# Mutating a minibinder against a Planctomycetota cupin

The target was a cupin from Planctomycetota.

Target sequence: MADPHPLPNPVIDARPLGAALATAKTTVLAKTTAFEIIRLVVPAGKTIPEHQAKGDITVHCLEGCVDFMVGTITRRLEAGLLLSVPQGERHAVHGIDDASLILPRFCGRHDKRETAARMIHHDHPNPVPVLQGQAA

Starting binder: MTEEEKKELEELAERMKKVLEEYGNDTEKIGMSEADFYQIQILIFYVADGKPIEALLPSEEERQEMKKKLKYYLKKN

Here is the predicted structure of the unmutated complex.
């Protein structure tokens, strides 16, 4: 049975999508037990409502433009700009232009425990409900 | 997309919206990945706005993937 372990050091194309952005969807670029890297695609005019992440995230706008709302502050992210959001800090994202962003998320201990509890019969680091936050 | 599939996706999206609201969009408590959360949220907006789901999920493969994803999280919550 083929082992789904990732190839050593896969090269992931995380460049701006350019013309392909109009048909792109949010995808997972890389995932390990320690982190997940998401290409987030936010269409113009759409708002991902306020929520919080399972771990610390960095949000790096590659193309287009979004308003990123963290707590009570709205920050505009255009191509090249980034910010970080600590685990548990609520945030929302509104597309000003069609945008893609690279969003690495570090899996907190809470994330590992919740994932194990819900998918214990799937790929998981260990069948262990481990829930610890990442301190700042 | 058939009318039956459209109705199914709309129903699943509305049920998932209620679950997410009950949990305050806390993906950790729901056990939902960030990527799934983002993809599901946009579907919920399309359904709420009456926008064509085919514009978001144009291929049958994408629609089947979304249905499986929604059913998984709804079964667990």
């Amino acid at each position: 049975m083929a082992d789904p372990h990732p190839l050593p050091n896969p090269v992931i194309d995380a460049r701006p999508l350019g013309a392909a952005l109009a048909t792109a969807k949010t995808t997972v670029l890389a995932k390990t037990t320690a982190f997940e890297i998401i290409r987030l695609v936010v269409p113009a005019g759409k708002t991902i409502p306020e929520h919080q992440a399972k771990g610390d995230i960095t949000v790096h706008c590659l193309e287009g433009c979004v308003d990123f709302m963290v707590g009570t502050i709205t920050r505009r992210l255009e191509a090249g700009l980034l910010l970080s959001v600590p685990q548990g800090e609520r945030h929302a994202v509104h597309g000003i232009d069609d945008a893609s962003l690279i969003l690495p998320r570090f899996c907190g201990r809470h994330d590992k425990r919740e994932t194990a509890a819900r998918m214990i019969h799937h790929d998981h680091p260990n069948p262990v409900p481990v829930l610890q936050g990442q301190a700042a | 997309m058939t009318e039956e599939e459209k109705k199914e996706l709309e129903e699943l999206a509305e049920r998932m919206k209620k679950v997410l609201e009950e949990y305050g969009n806390d993906t950790e408590k729901i056990g939902m990945s960030e990527a799934d959360f983002y993809q599901i949220q946009i579907l919920i907006f399309y359904v709420a706005d009456g926008k064509p789901i085919e514009a978001l999920l144009p291929s049958e493969e994408e629609r089947q993937e979304m249905k499986k994803k929604l059913k998984y999280y709804l079964k667990k919550n």

All structures were computed rather than measured, as was each verdict on whether a mutation helped, hurt or left binding alone.

## 1. F37Y

F37Y, in the binder's second helix, left predicted affinity about the same. Both rings lay against target I48 and H51, and tyrosine added a hydrogen bond to the backbone of target P49. Hydrogen bonding also changed at binder T27 and E34, with no net benefit. The starting sequence remained the working design.

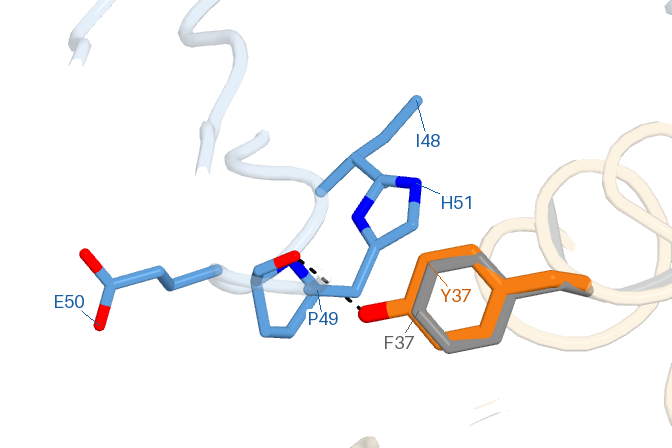
F37Y beside target I48, P49, E50 and H51, with the old side chain gray, the new one orange and target residues blue. These views use one predicted model apiece and draw its polar contacts as dashes; the text follows the consensus of the predictions, so the two can differ.

## 2. N77R

The N77R mutant was about as likely to bind as the working design, by the model. The binder shifted on the target, but neither side chain at its C-terminus made a lasting contact. N77 stayed.

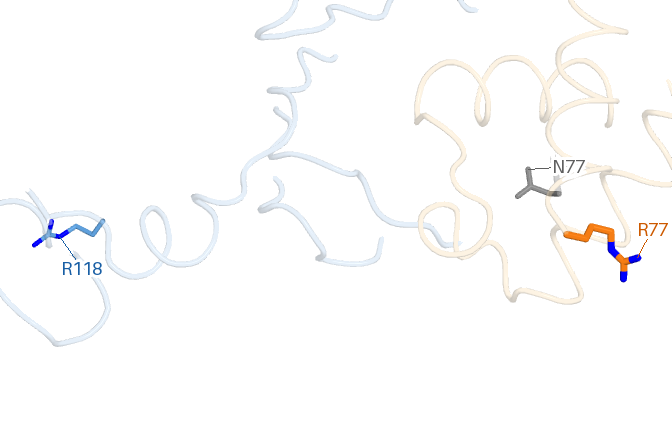
N77R shown with target R118.

## 3. Y72W

Y72W, in the binder's third helix, made no appreciable difference to predicted binding and was not kept. Tyrosine had only grazed target H122, and tryptophan found no stable partner as the pose moved.

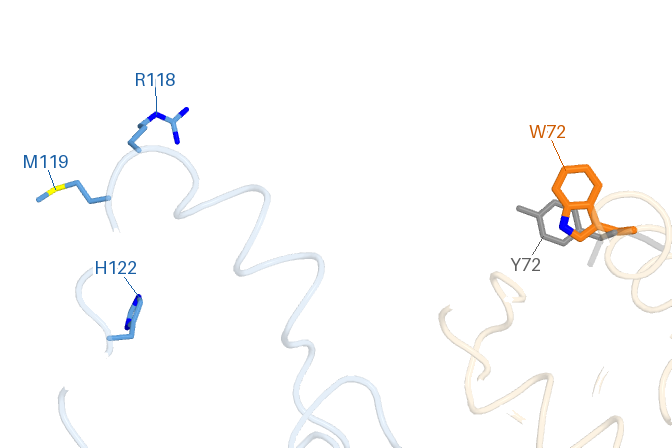
Y72W with target R118, M119 and H122.

## 4. L56Y

Predicted affinity held level with the binder loop mutation L56Y. Leucine had just brushed target K25, whereas tyrosine rested against it and hydrogen-bonded to it through the binder backbone. In the shifted pose, binder I42 reached target K46 while binder F45 lost target I48. These changes may have cancelled out, and L56 stayed.

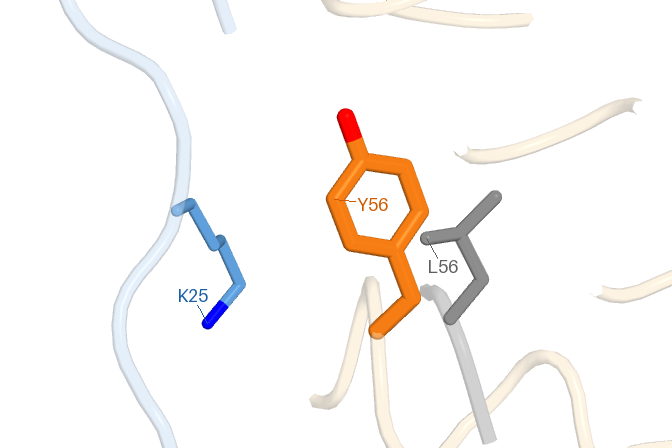
L56Y beside target K25.

## 5. A35F

A35F, in the binder's second helix, was predicted to weaken binding and was dropped. The alanine methyl had sat against target I38, and the mutant could not be placed reliably on the target. That spot probably lacked room for a phenyl ring.

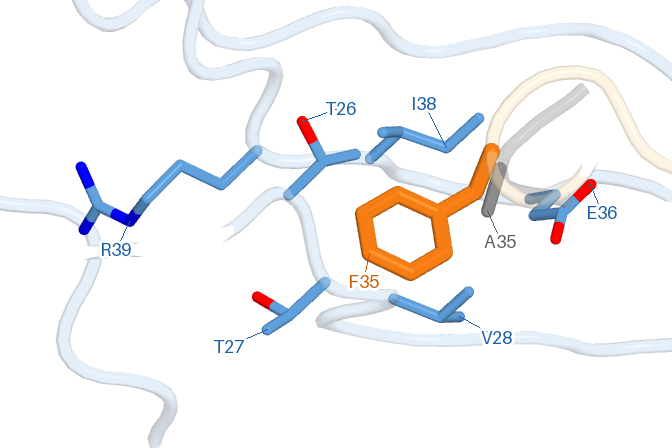
A35F laid onto the earlier pose, with target T26, V28, E36 and I38.

## 6. G31N

With G31N, in the loop before the binder's second helix, predicted affinity rose. Glycine had made no persistent contact, and asparagine only skimmed target K54. A polar amide is a reasonable neighbor for lysine, but so faint a contact hardly explains the gain. This mutant became the working design.

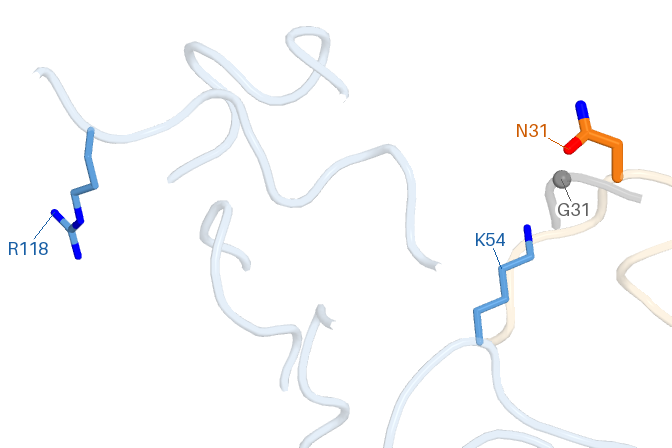
G31N with target K54 and R118.

## 7. N25F

N25F, in the same loop, made the design far less likely to bind, by the model. Asparagine had nestled against target P49, while the mutant had no dependable binding pose. The loop may have needed asparagine's particular shape and polarity, so N25 stayed.

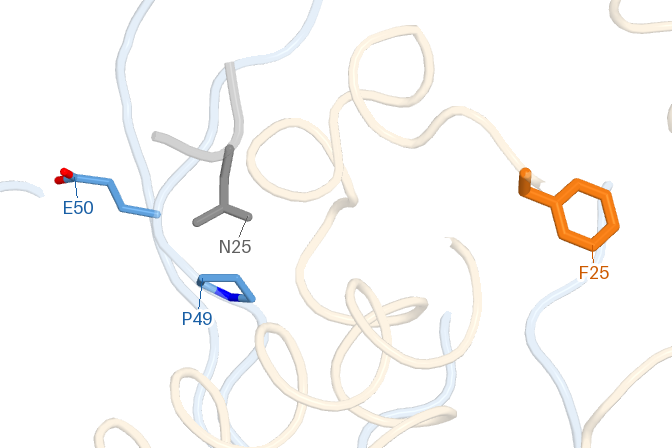
N25F laid onto the earlier pose, beside target P49 and E50.

## 8. Q39Y

Predicted affinity fell with Q39Y, in the binder's second helix. Glutamine had leaned on target T26 and hydrogen-bonded to its backbone. The mutant's placement was uncertain, perhaps because a rigid ring could not reproduce the flexible amide's geometry. Q39 was retained.

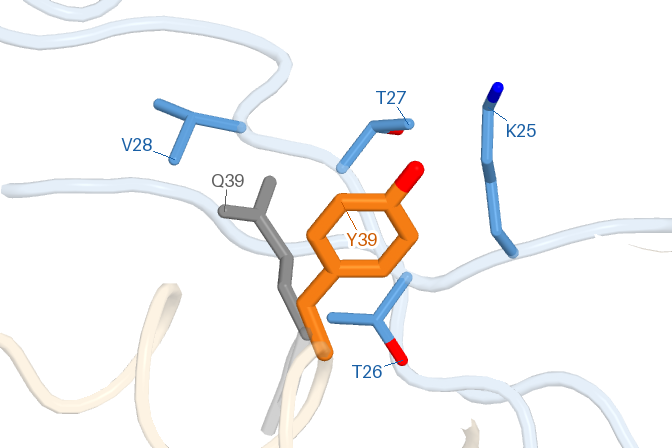
Q39Y with target K25, T26, T27 and V28.

## 9. F45Q

F45Q, further along that helix, was predicted to strengthen binding greatly. Phenylalanine had covered target P43, K46, T47 and I48. Glutamine touched only K46 and T47, but hydrogen-bonded to the T47 backbone, suggesting that this stretch of target strand suited a polar partner.

The pose also shifted. Binder N25 traded its contact with target P49 for a hydrogen bond to the target E50 backbone, the binder M32 backbone bonded to target K54, and binder I42 reached target I48. Binder Y38 lost its hydrogen bond to target H51. This reseating may have supplied part of the gain, and F45Q joined G31N in the working design.

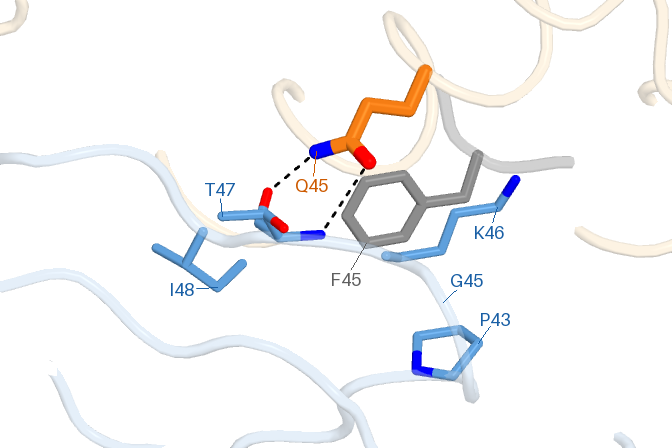
F45Q with target P43, K46, T47 and I48.

## 10. N25H

The binder loop mutation N25H sent predicted affinity sharply down and was discarded. In the working design, asparagine bonded to the target E50 backbone and lay against target H51. Histidine gave no trustworthy pose despite its own ability to hydrogen-bond, so polarity alone was apparently not enough.

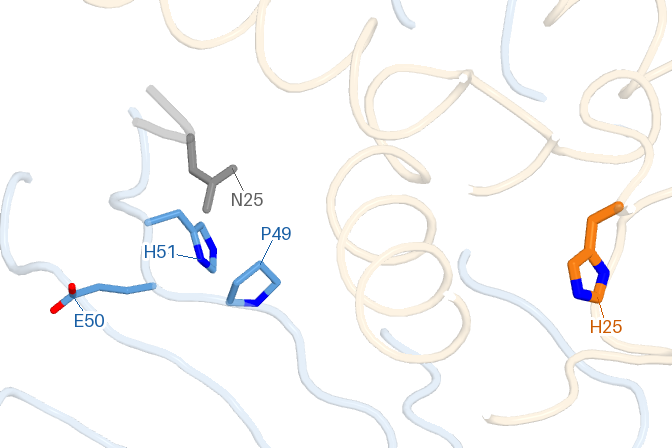
N25H laid onto the earlier pose, with target P49, E50 and H51.

## 11. Q41W

By the model, Q41W in the binder's second helix made binding more likely. Both side chains rested on target P49. Aromatic rings often stack well on proline, so the broad indole plausibly improved an existing contact, even though binder N25 lost its bond to the target E50 backbone. Q41W was carried forward.

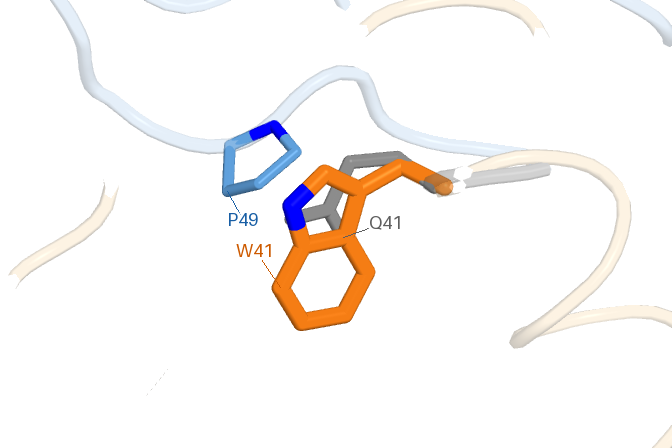
Q41W beside target P49.

## 12. F37Y

On a working design now carrying G31N, Q41W and F45Q, F37Y was predicted to weaken binding. As before, the ring stayed against target I48 and H51 and gained a hydrogen bond to the target P49 backbone. These contacts did not explain the decline, but in neither background did the extra bond bring an improvement. F37 stayed.

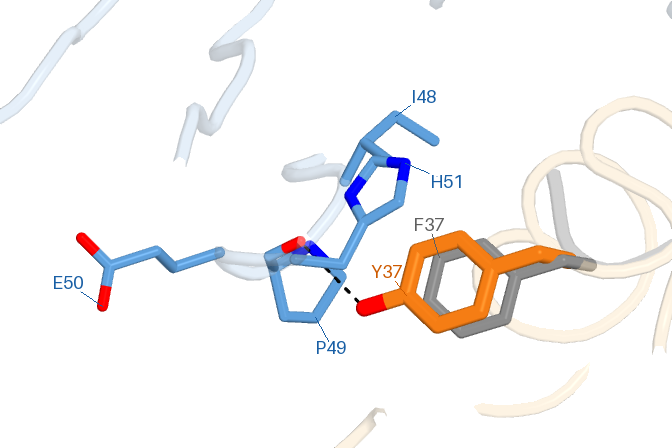
F37Y with target I48, P49, E50 and H51.

## 13. N25A

Predicted affinity dropped steeply when the binder loop received N25A, which was rejected. Asparagine had been only in glancing contact with target P49, E50 and H51, yet the mutant could not be placed with confidence. Since a smaller residue fared as poorly as the larger ones, crowding was unlikely to be the whole story. Asparagine may also have helped shape the loop.

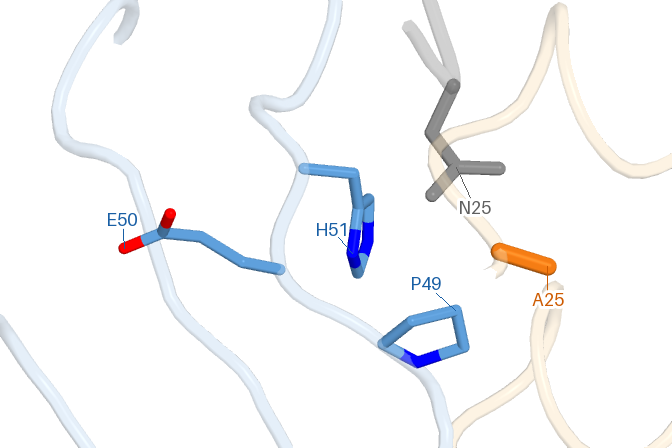
N25A laid onto the earlier pose, with target P49, E50 and H51.

## 14. I42L

I42L, in the binder's second helix, left the design much less likely to bind, by the model. Leucine met the same target residues as isoleucine: P43, K46 and I48. Elsewhere, binder Q39 lost its packing against target T26, binder N25 regained its bond to target E50, and binder E28 touched target H110. The contacts did not account for so large a loss, though isoleucine's branching may have fitted more closely. I42 was retained.

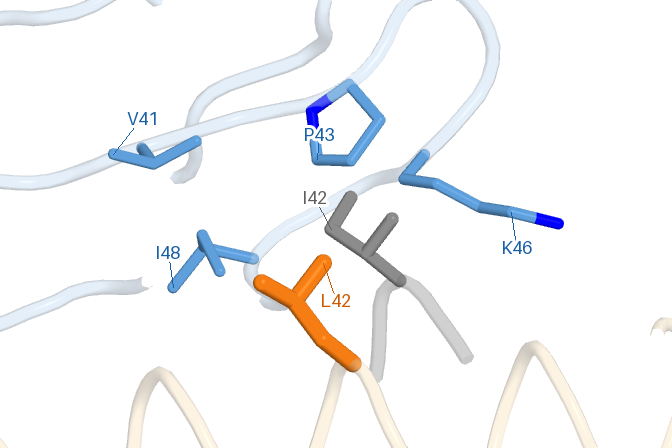
I42L with target V41, P43, K46 and I48.

## 15. T27L

The binder loop mutation T27L raised predicted affinity. Threonine had scarcely reached target Q52 and K54, whereas leucine settled against K54, probably using the lysine's hydrocarbon stem as a nonpolar surface. Binder N25 also recovered its bond to the target E50 backbone, while binder Y38 lost contact with target H51. T27L entered the working design.

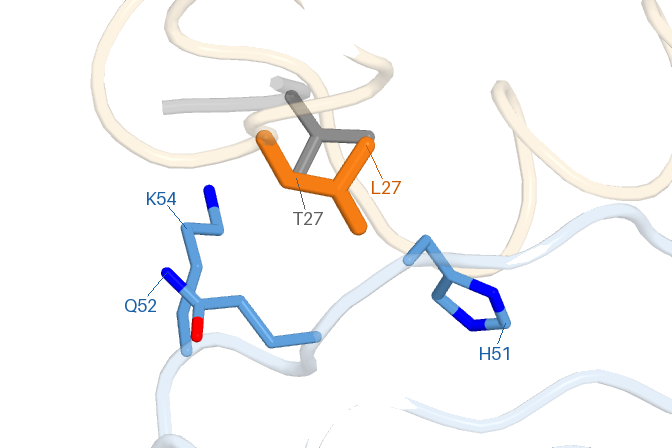
T27L with target H51, Q52 and K54.

## 16. G24A

G24A, in the same loop, was predicted to weaken binding severely. The glycine backbone had hydrogen-bonded to target R90, while alanine pressed against target H51 instead. Binder N25 lost its bond to target E50 and binder L27 left target K54. New contacts from binder N25 and Y38 to target Q52 and H51, respectively, did not compensate. The loop likely depended on glycine's small size or backbone freedom, and G24 stayed.

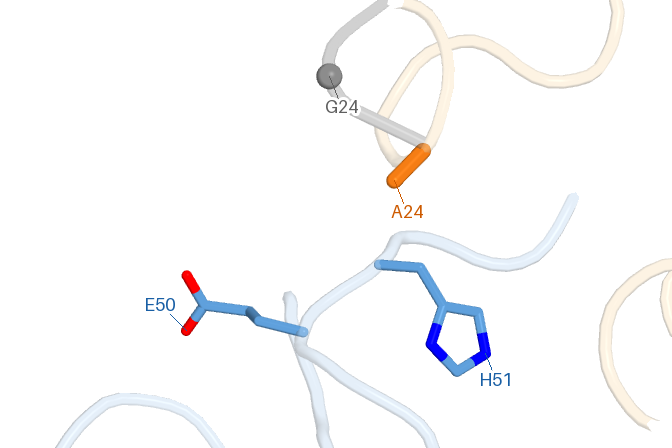
G24A with target E50 and H51, the old binder laid onto the new pose.

## The final design and what the target favors

The best design carried T27L, G31N, Q41W and F45Q. It was far more likely to bind than the start, by the model, and its interface was predicted with confidence.

Final binder: MTEEEKKELEELAERMKKVLEEYGNDLEKINMSEADFYQIWILIQYVADGKPIEALLPSEEERQEMKKKLKYYLKKN

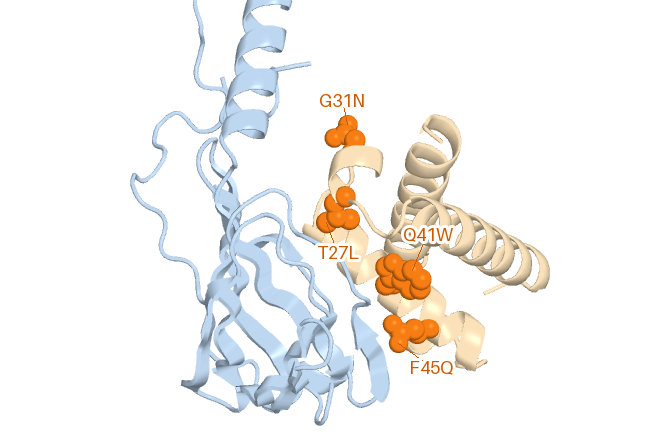
The final complex, with the target pale blue, the binder pale orange and the mutated side chains as orange spheres.

The predictions favored an interface carried by the binder's second helix and the loop before it. In the helix, they favored a small A35 against target I38, an aromatic F37 on target I48 and H51, a broad W41 on target P49, and isoleucine specifically at position 42. Binder Y38, never mutated, lay against a largely hydrophobic patch including target I38, L40, I48 and L103.

Around that core, the predictions favored amides bonding to the target backbone: binder N25 to E50, Q39 to T26, and Q45 to T47. The loop did best with glycine at 24, leucine at 27 against target K54, and asparagine at 31. Binder E34, D49 and E62 formed salt bridges with target R105, K46 and K25, respectively, although their importance went untested.

The predictions argued against replacing binder G24 or N25, putting bulky rings at 35 or 39, swapping I42 for leucine, or adding a hydroxyl to F37. The mutations tried at peripheral binder positions 56, 72 and 77 offered no predicted gain.